A phenylalanine on a loop marks this site on a NO VEIN domain-containing protein from Micromonospora. Beside it runs a helix lined with acidic and basic side chains, and the binder, an antibody Fv, spans both features.

Target sequence: MDPARRRKVEDAAQDRLMAYFRDRGWIVRDVRFGNPYDAIATKNGRTLWLEAKGTETKGAAVIVSRREVQWAREHVGDCVLGILSDVVFAPDGEVDPASGKFRVFTWNPDGGALSARDFDFTPAENDRQD

Starting design: VH: EVKLVESGGGLVKPGGSLKLSCAASGFDLSYYWMSWVRQTPEKRLEWVVSIRTTGRKEYLDSVKGRFTVSRDNARNILYLQMTSLRSEDTAMYFCARLPYYKHDEPEDESVWGAGTSVTVSS VL: DVLMTQTPLSLPVSLGDQASISCRSSQTDLEGGIIGVVDWFLQKPGQSPKLLIYKISNRFSGVPDRFSGSGSGTDFTLKISRVEAEDLGVYYCFQETFGSMTFGGGTKLEIK

In silico complex, binder last:
Amino acid sequence: MDPARRRKVEDAAQDRLMAYFRDRGWIVRDVRFGNPYDAIATKNGRTLWLEAKGTETKGAAVIVSRREVQWAREHVGDCVLGILSDVVFAPDGEVDPASGKFRVFTWNPDGGALSARDFDFTPAENDRQD
Amino acid sequence: EVKLVESGGGLVKPGGSLKLSCAASGFDLSYYWMSWVRQTPEKRLEWVVSIRTTGRKEYLDSVKGRFTVSRDNARNILYLQMTSLRSEDTAMYFCARLPYYKHDEPEDESVWGAGTSVTVSS
Amino acid sequence: DVLMTQTPLSLPVSLGDQASISCRSSQTDLEGGIIGVVDWFLQKPGQSPKLLIYKISNRFSGVPDRFSGSGSGTDFTLKISRVEAEDLGVYYCFQETFGSMTFGGGTKLEIK
């Protein structure tokens, strides 16, 4: 996917998830840069960590990072995953704001299925052959 | 060549209004977060506002309600409408494409214009 | 809002010296030390700011390896191992956390 097109889909998903919580009385801050979550929602002393995933596909599965999984495992019950799937672009190149199927989940990595995508490998010194 | 060119600055009295323009070339500004950043006479940089790809806007608290960012995607121009101007709004105003950090890969280069000067004085 | 405090405000050096600029944020996130993104910009005289270091320690394309960034928690540092004449100007740290964007006050690097 074109990085610029990906940015539009990501922003659409973020906006939808933040609006979902703002409409329900939460104060929501976008903190997606450099954090293992995309937004923080606060209400009545409660804090939720929000993760937004956007896709032009059906979104049967989404890509999550190791840091995002770790954060959710450390904050069980306080993390939310929002998925905006079936995102459609209008002819003018903008995301159709009425497009997409929005679903909200408790973000619980251990309640679903995780599949590895990549590995870091550190060779044992005993295997060195030079 | 990726380029941003600001215009519309000038001298205004307190309480006055100005509209700044920023013409983008070499890229489509609708795909990026675009910002206005100002530099005070004391050489402090201050972020003023950003507009995101969806049109969502975020403002510095001290300008909220007085400044409005907008864009014309067809003409590839970013605007800053300033009203109720105060002496502390005196600055060089830069149009900027600031870095985007959602992904592991290096993001696009940050891009700044040369700025347009705004002086608010009686 | 997160305040970024930069020191020193003015840094006179001789060419070839090492220079060190500090930036401290007024806040961490609630979990004790993750601040979103800290970048470093250089504004040379008569020019607009240009990105030097992104995400604390990554040199932007074309930036000489004499520039290095480091830091964690609330404390961040930019170092120049051997100052050259083209390094003169004003350096700014920059962060985005909690929906706000904040520049440090600037450090003017100048020749003695």

All structures and binding effects here are predictions from computer-generated interfaces, with nothing measured. Binder residues are marked heavy or light, and numbering is sequential along each chain. Each candidate is compared with the parent, the best design so far.

## Candidate 1: heavy 53 and 56

Heavy T53M+R56W, both in CDR-H2, gives a large predicted loss. In the parent, heavy T53 rests against target R7 and K8 and hydrogen-bonds to target D11 through side chain and backbone. Heavy R56 lies against target D15, near the like-charged R22. Methionine lacks threonine's hydroxyl, a plausible cost, but the variant has no reliable pose to inspect.

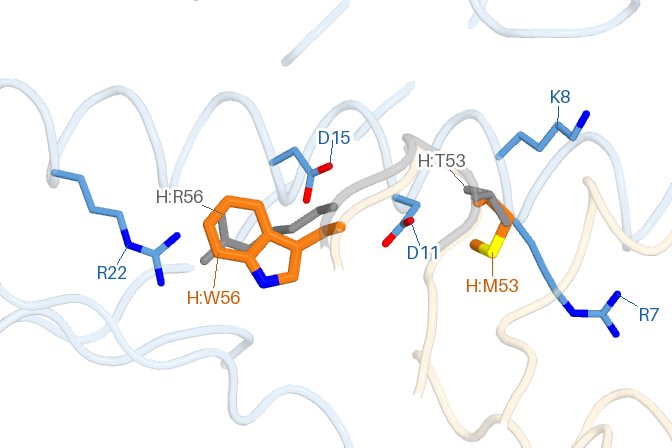
Heavy T53M+R56W with target R7, K8, D11, D15 and R22, showing old side chains in gray, new ones in orange and the target's in blue. The close-ups each come from a single predicted structure, whose polar contacts are dashed; the discussion ignores those that don't recur across predictions.

## Candidate 2: heavy 53 and 108

A large predicted loss follows heavy T53L+D108F. Leucine cannot supply the hydroxyl bond to target D11, and phenylalanine removes the CDR-H3 charge that pairs with target R7. Either could matter, and the model cannot place this variant with confidence.

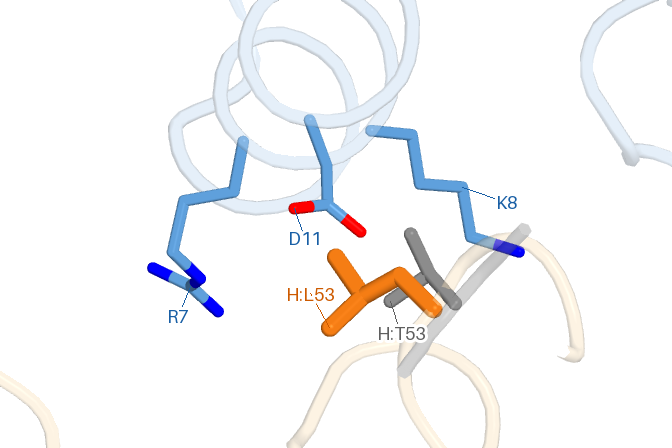
Heavy T53L beside target R7, K8 and D11.

## Candidate 3: heavy 53 and 103

Heavy T53K+H103E also brings a large predicted loss, with no dependable pose. The parent's heavy H103, in CDR-H3, hydrogen-bonds to target R6 and E10. Glutamate might suit the arginine but repel E10, while lysine brings positive charge close to target R7 and K8.

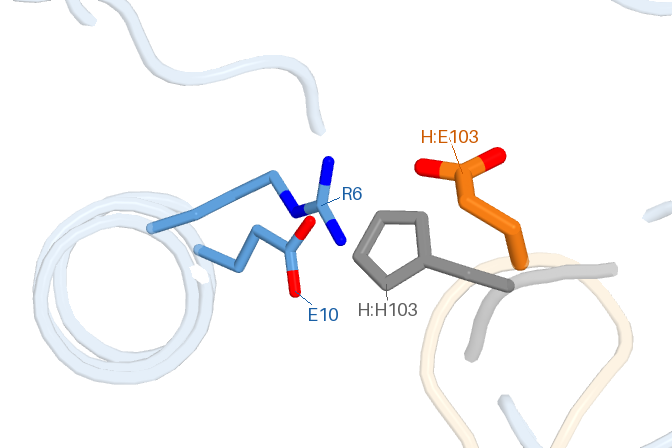
Heavy H103E, overlaid on the parent's pose, with target R6 and E10.

## Candidate 4: heavy 100 and 101

In CDR-H3, heavy Y100W+Y101G produces a large predicted loss. Tryptophan keeps the packing against target R7 and F33 but loses tyrosine's hydrogen bonds to target E10 and R32. Glycine only grazes target F33, where heavy Y101 rests its ring. Some CDR-H1 and CDR-H2 contacts disappear too, so the cost may be spread across the interface.

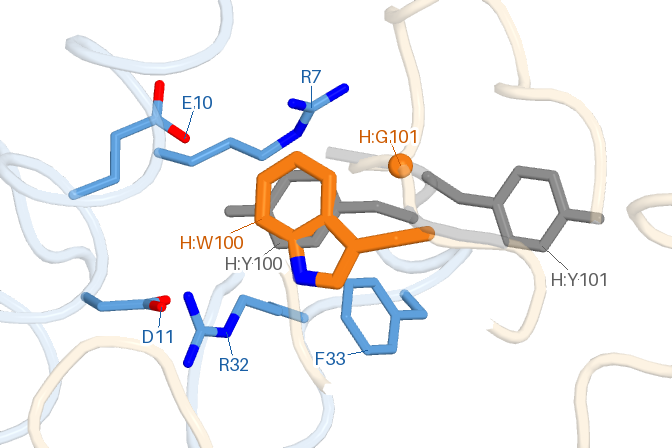
Heavy Y100W+Y101G with target R7, E10, R32 and F33.

## Candidate 5: heavy 33 and 100

For heavy W33R+Y100V, the predicted loss is large. The parent's heavy W33, in CDR-H1, links helix and loop, hydrogen-bonding to target D11 while lying against target R32 and F33. Removing it along with the heavy Y100 ring probably strips much of the cover from F33, though the new pose is uncertain.

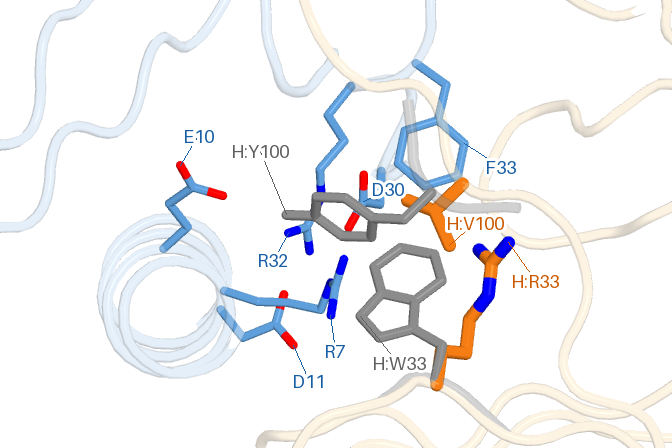
Heavy W33R+Y100V, overlaid on the parent's pose, with target R7, E10, D11, D30, R32 and F33.

## Candidate 6: heavy 53 and light 30

Heavy T53Q + light L30Q ends in a large predicted loss and no trustworthy pose. Light L30, in CDR-L1, has no stable target contact in the parent. Glutamine at heavy 53 is polar but may be too long to reproduce threonine's bond to target D11.

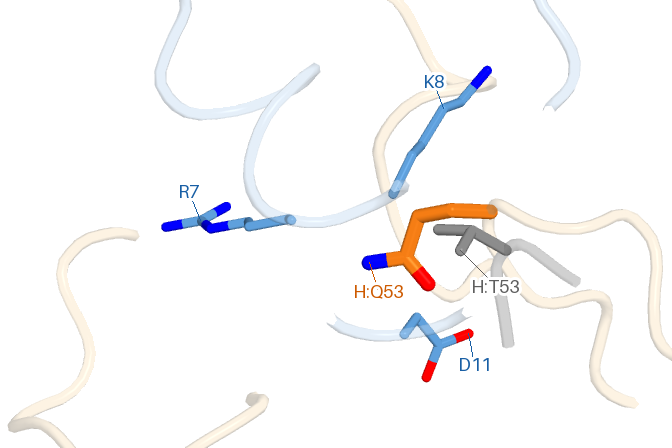
Heavy T53Q near target R7, K8 and D11.

## Candidate 7: heavy 33 and light 34

Heavy W33L + light I34R registers a large predicted loss. Leucine lacks tryptophan's broad face and the ring nitrogen that can bond to target D11. Light I34 only brushes target N35 in the parent, and without a reliable pose the arginine's role is unclear.

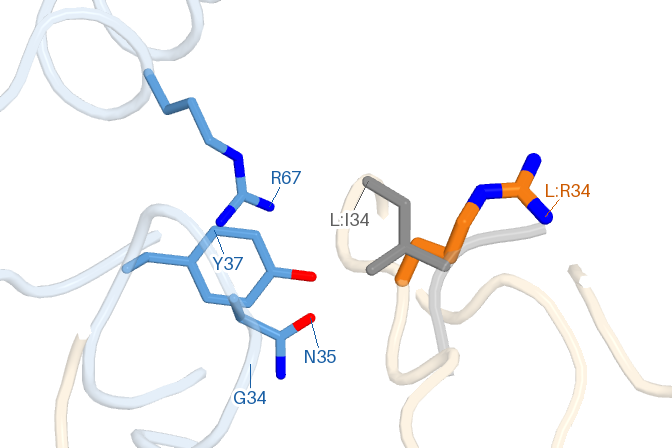
Light I34R, overlaid on the parent's pose, with target G34, N35, Y37 and R67.

## Candidate 8: heavy 101 and light 33

Heavy Y101M + light G33K yields a predicted gain. Methionine keeps the packing against target F33, suggesting that heavy 101 needs no ring. Light K33 makes a backbone hydrogen bond with target Y37, where glycine has no lasting contact.

Heavy K102 adds packing against target E10 and F33, and light V37 against target G34. Meanwhile heavy R56 leaves target D15, and light G99 loses its backbone bond to target D30. The benefit cannot be assigned to either mutation alone, and both pass into the new parent.

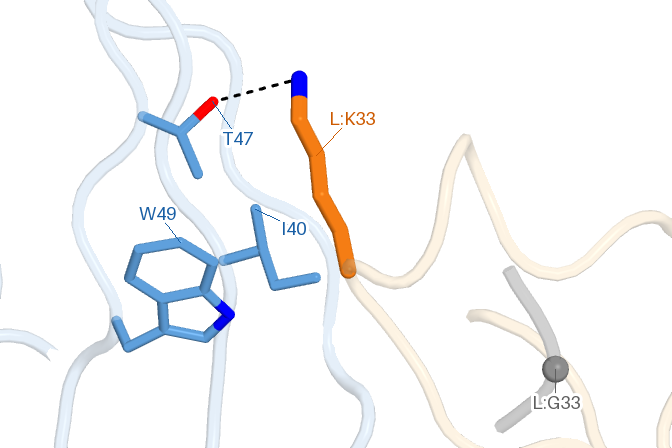
Light G33K, with the old binder overlaid on the new pose, near target I40, T47 and W49.

## Candidate 9: heavy 53 and light 96

Heavy T53S + light E96I shows a large predicted loss. Serine retains a hydrogen bond to target D11 but loses the backbone bond and the packing against target R7. Isoleucine, in CDR-L3, still meets target F33. Elsewhere, heavy Y100 loses its bond to target E10, and heavy M101 leaves F33. Threonine's methyl group may help seat the binder, although the light mutation could also be responsible.

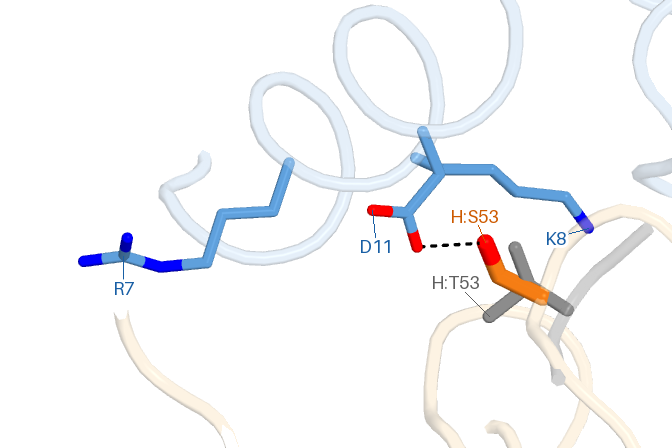
Heavy T53S with target R7, K8 and D11.

## Candidate 10: heavy 33 and 107

With heavy W33Q+E107V comes a large predicted loss and an unresolved pose. In the parent, heavy E107 of CDR-H3 forms salt bridges with target R6 and R7, which valine cannot make. Glutamine might still bond to target D11 but offers less packing surface than tryptophan.

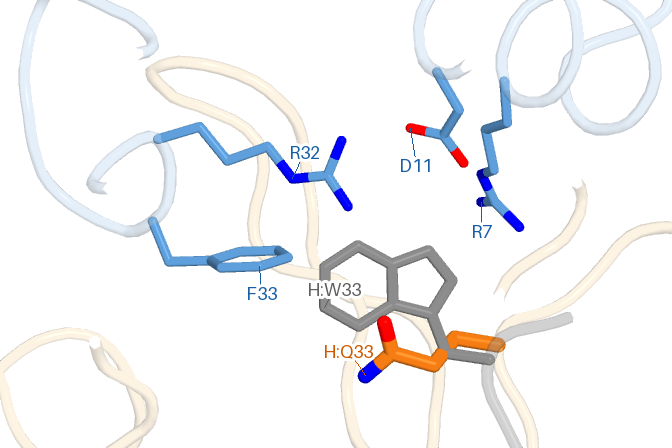
Heavy W33Q among target R7, D11, R32 and F33.

## Candidate 11: heavy 100 and light 33

Heavy Y100D + light K33M incurs a large predicted loss. Aspartate forms a salt bridge with target R7 but gives up tyrosine's packing and its bonds to target E10 and R32. Methionine trades the backbone bond to target Y37 for contact with target I40. Heavy R56 gains salt bridges to target D15 and D30, yet the added charge pairs apparently fail to compensate.

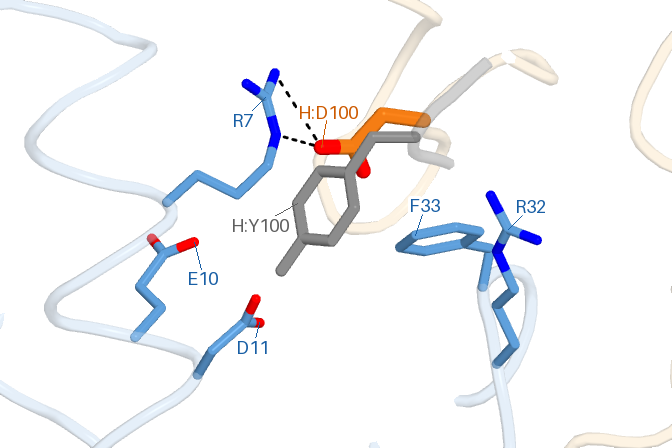
Heavy Y100D with target R7, E10, D11, R32 and F33.

## Candidate 12: heavy 31 and light 37

The result for heavy Y31R + light V37S is a large predicted loss, with no settled pose. The parent's heavy Y31, in CDR-H1, lies along target A4, R5 and K8, where arginine risks repulsion. Serine may also weaken the packing of light V37 against target G34.

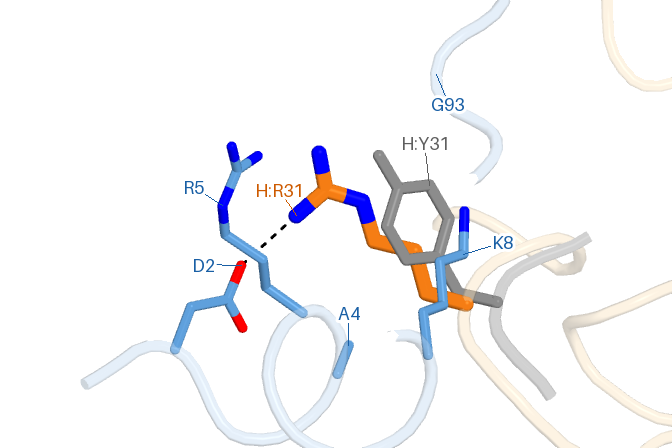
Heavy Y31R near target D2, A4, R5 and K8.

## Candidate 13: heavy 31 and 54

Heavy Y31R+T54L leads to a predicted loss. Arginine finds a salt bridge with target D2 but no longer touches target R5. Leucine, in CDR-H2, packs against target K8, D11, A12 and V95 while forfeiting threonine's hydrogen bond to target D15. That lost bond, or extra positive charge near K8, may outweigh the new contacts.

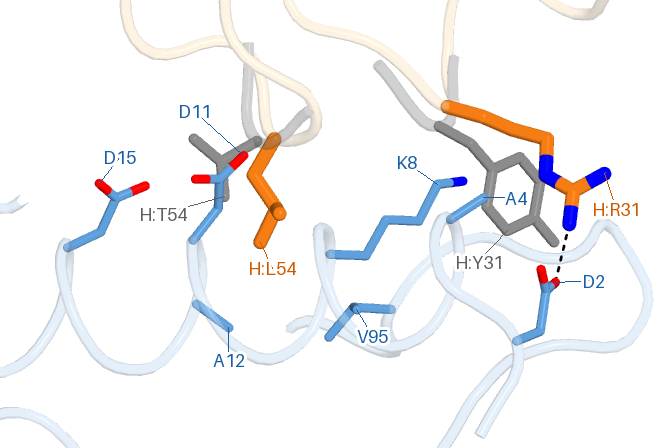
Heavy Y31R+T54L with target D2, A4, K8, D11, A12, D15 and V95.

## Candidate 14: heavy 53 and 56

Heavy T53D+R56E carries a large predicted loss and cannot be placed reliably. Glutamate removes the like-charge pairing with target R22, but the mutations put acids near target D11 and D15, where repulsion is plausible.

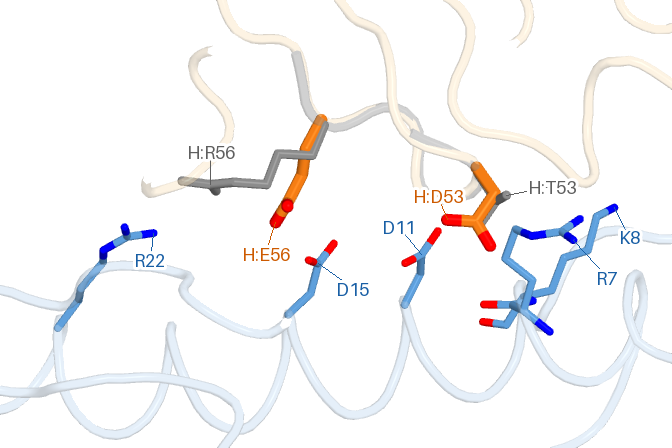
Heavy T53D+R56E, overlaid on the parent's pose, with target R7, K8, D11, D15 and R22.

## Candidate 15: heavy 31 and light 98

Heavy Y31D + light F98Y delivers a predicted gain, and both mutations are kept. Aspartate forms a salt bridge with target K8 and preserves the contact with target A4 and the backbone bond to R7, despite sitting near acidic target E94. In CDR-L3, tyrosine makes a backbone bond to target R29, replacing phenylalanine's packing against target R29 and V31 and its backbone bond to D30. Charge complementarity at heavy 31 would fit the arginine results too, but no candidate isolates it.

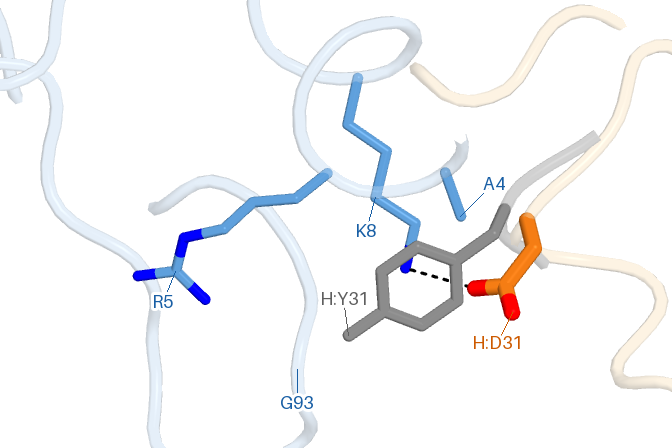
Heavy Y31D beside target A4, R5, K8 and G93.

## What the target wants

The best design carries heavy Y31D+Y101M and light G33K+F98Y, a large predicted gain over the start, and its interface is modelled with confidence.

Final sequence: VH: EVKLVESGGGLVKPGGSLKLSCAASGFDLSDYWMSWVRQTPEKRLEWVVSIRTTGRKEYLDSVKGRFTVSRDNARNILYLQMTSLRSEDTAMYFCARLPYMKHDEPEDESVWGAGTSVTVSS VL: DVLMTQTPLSLPVSLGDQASISCRSSQTDLEGKIIGVVDWFLQKPGQSPKLLIYKISNRFSGVPDRFSGSGSGTDFTLKISRVEAEDLGVYYCFQETYGSMTFGGGTKLEIK

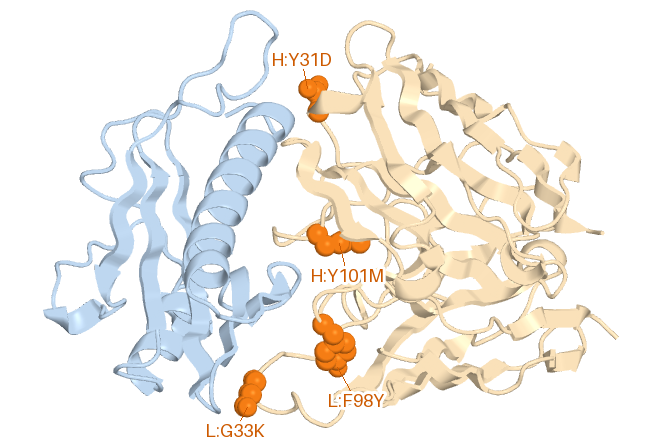
The final complex, with the target in pale blue, the binder in pale orange and side chains that differ from the start as orange spheres.

The predictions favor a core that combines packing with hydrogen bonds: threonine at heavy 53 and tryptophan at heavy 33 on target D11, threonine at heavy 54 on target D15, and tyrosine at heavy 100 reaching target E10 and R32. Both rings also flank target F33, where methionine serves at heavy 101.

Around that core, they favor acids at heavy 31, 107 and 108 facing the target's basic R6, R7 and K8, with heavy R52 and K102 paired to target D30 and D38. In the final model, light K33 extends the interface to target Y37, I40, T47 and W49.

They disfavor replacing heavy W33, T53 or Y100, even conservatively, putting arginine at heavy 31, or making the CDR-H3 acids hydrophobic. Every candidate pairs two mutations, so each single-position preference remains an inference.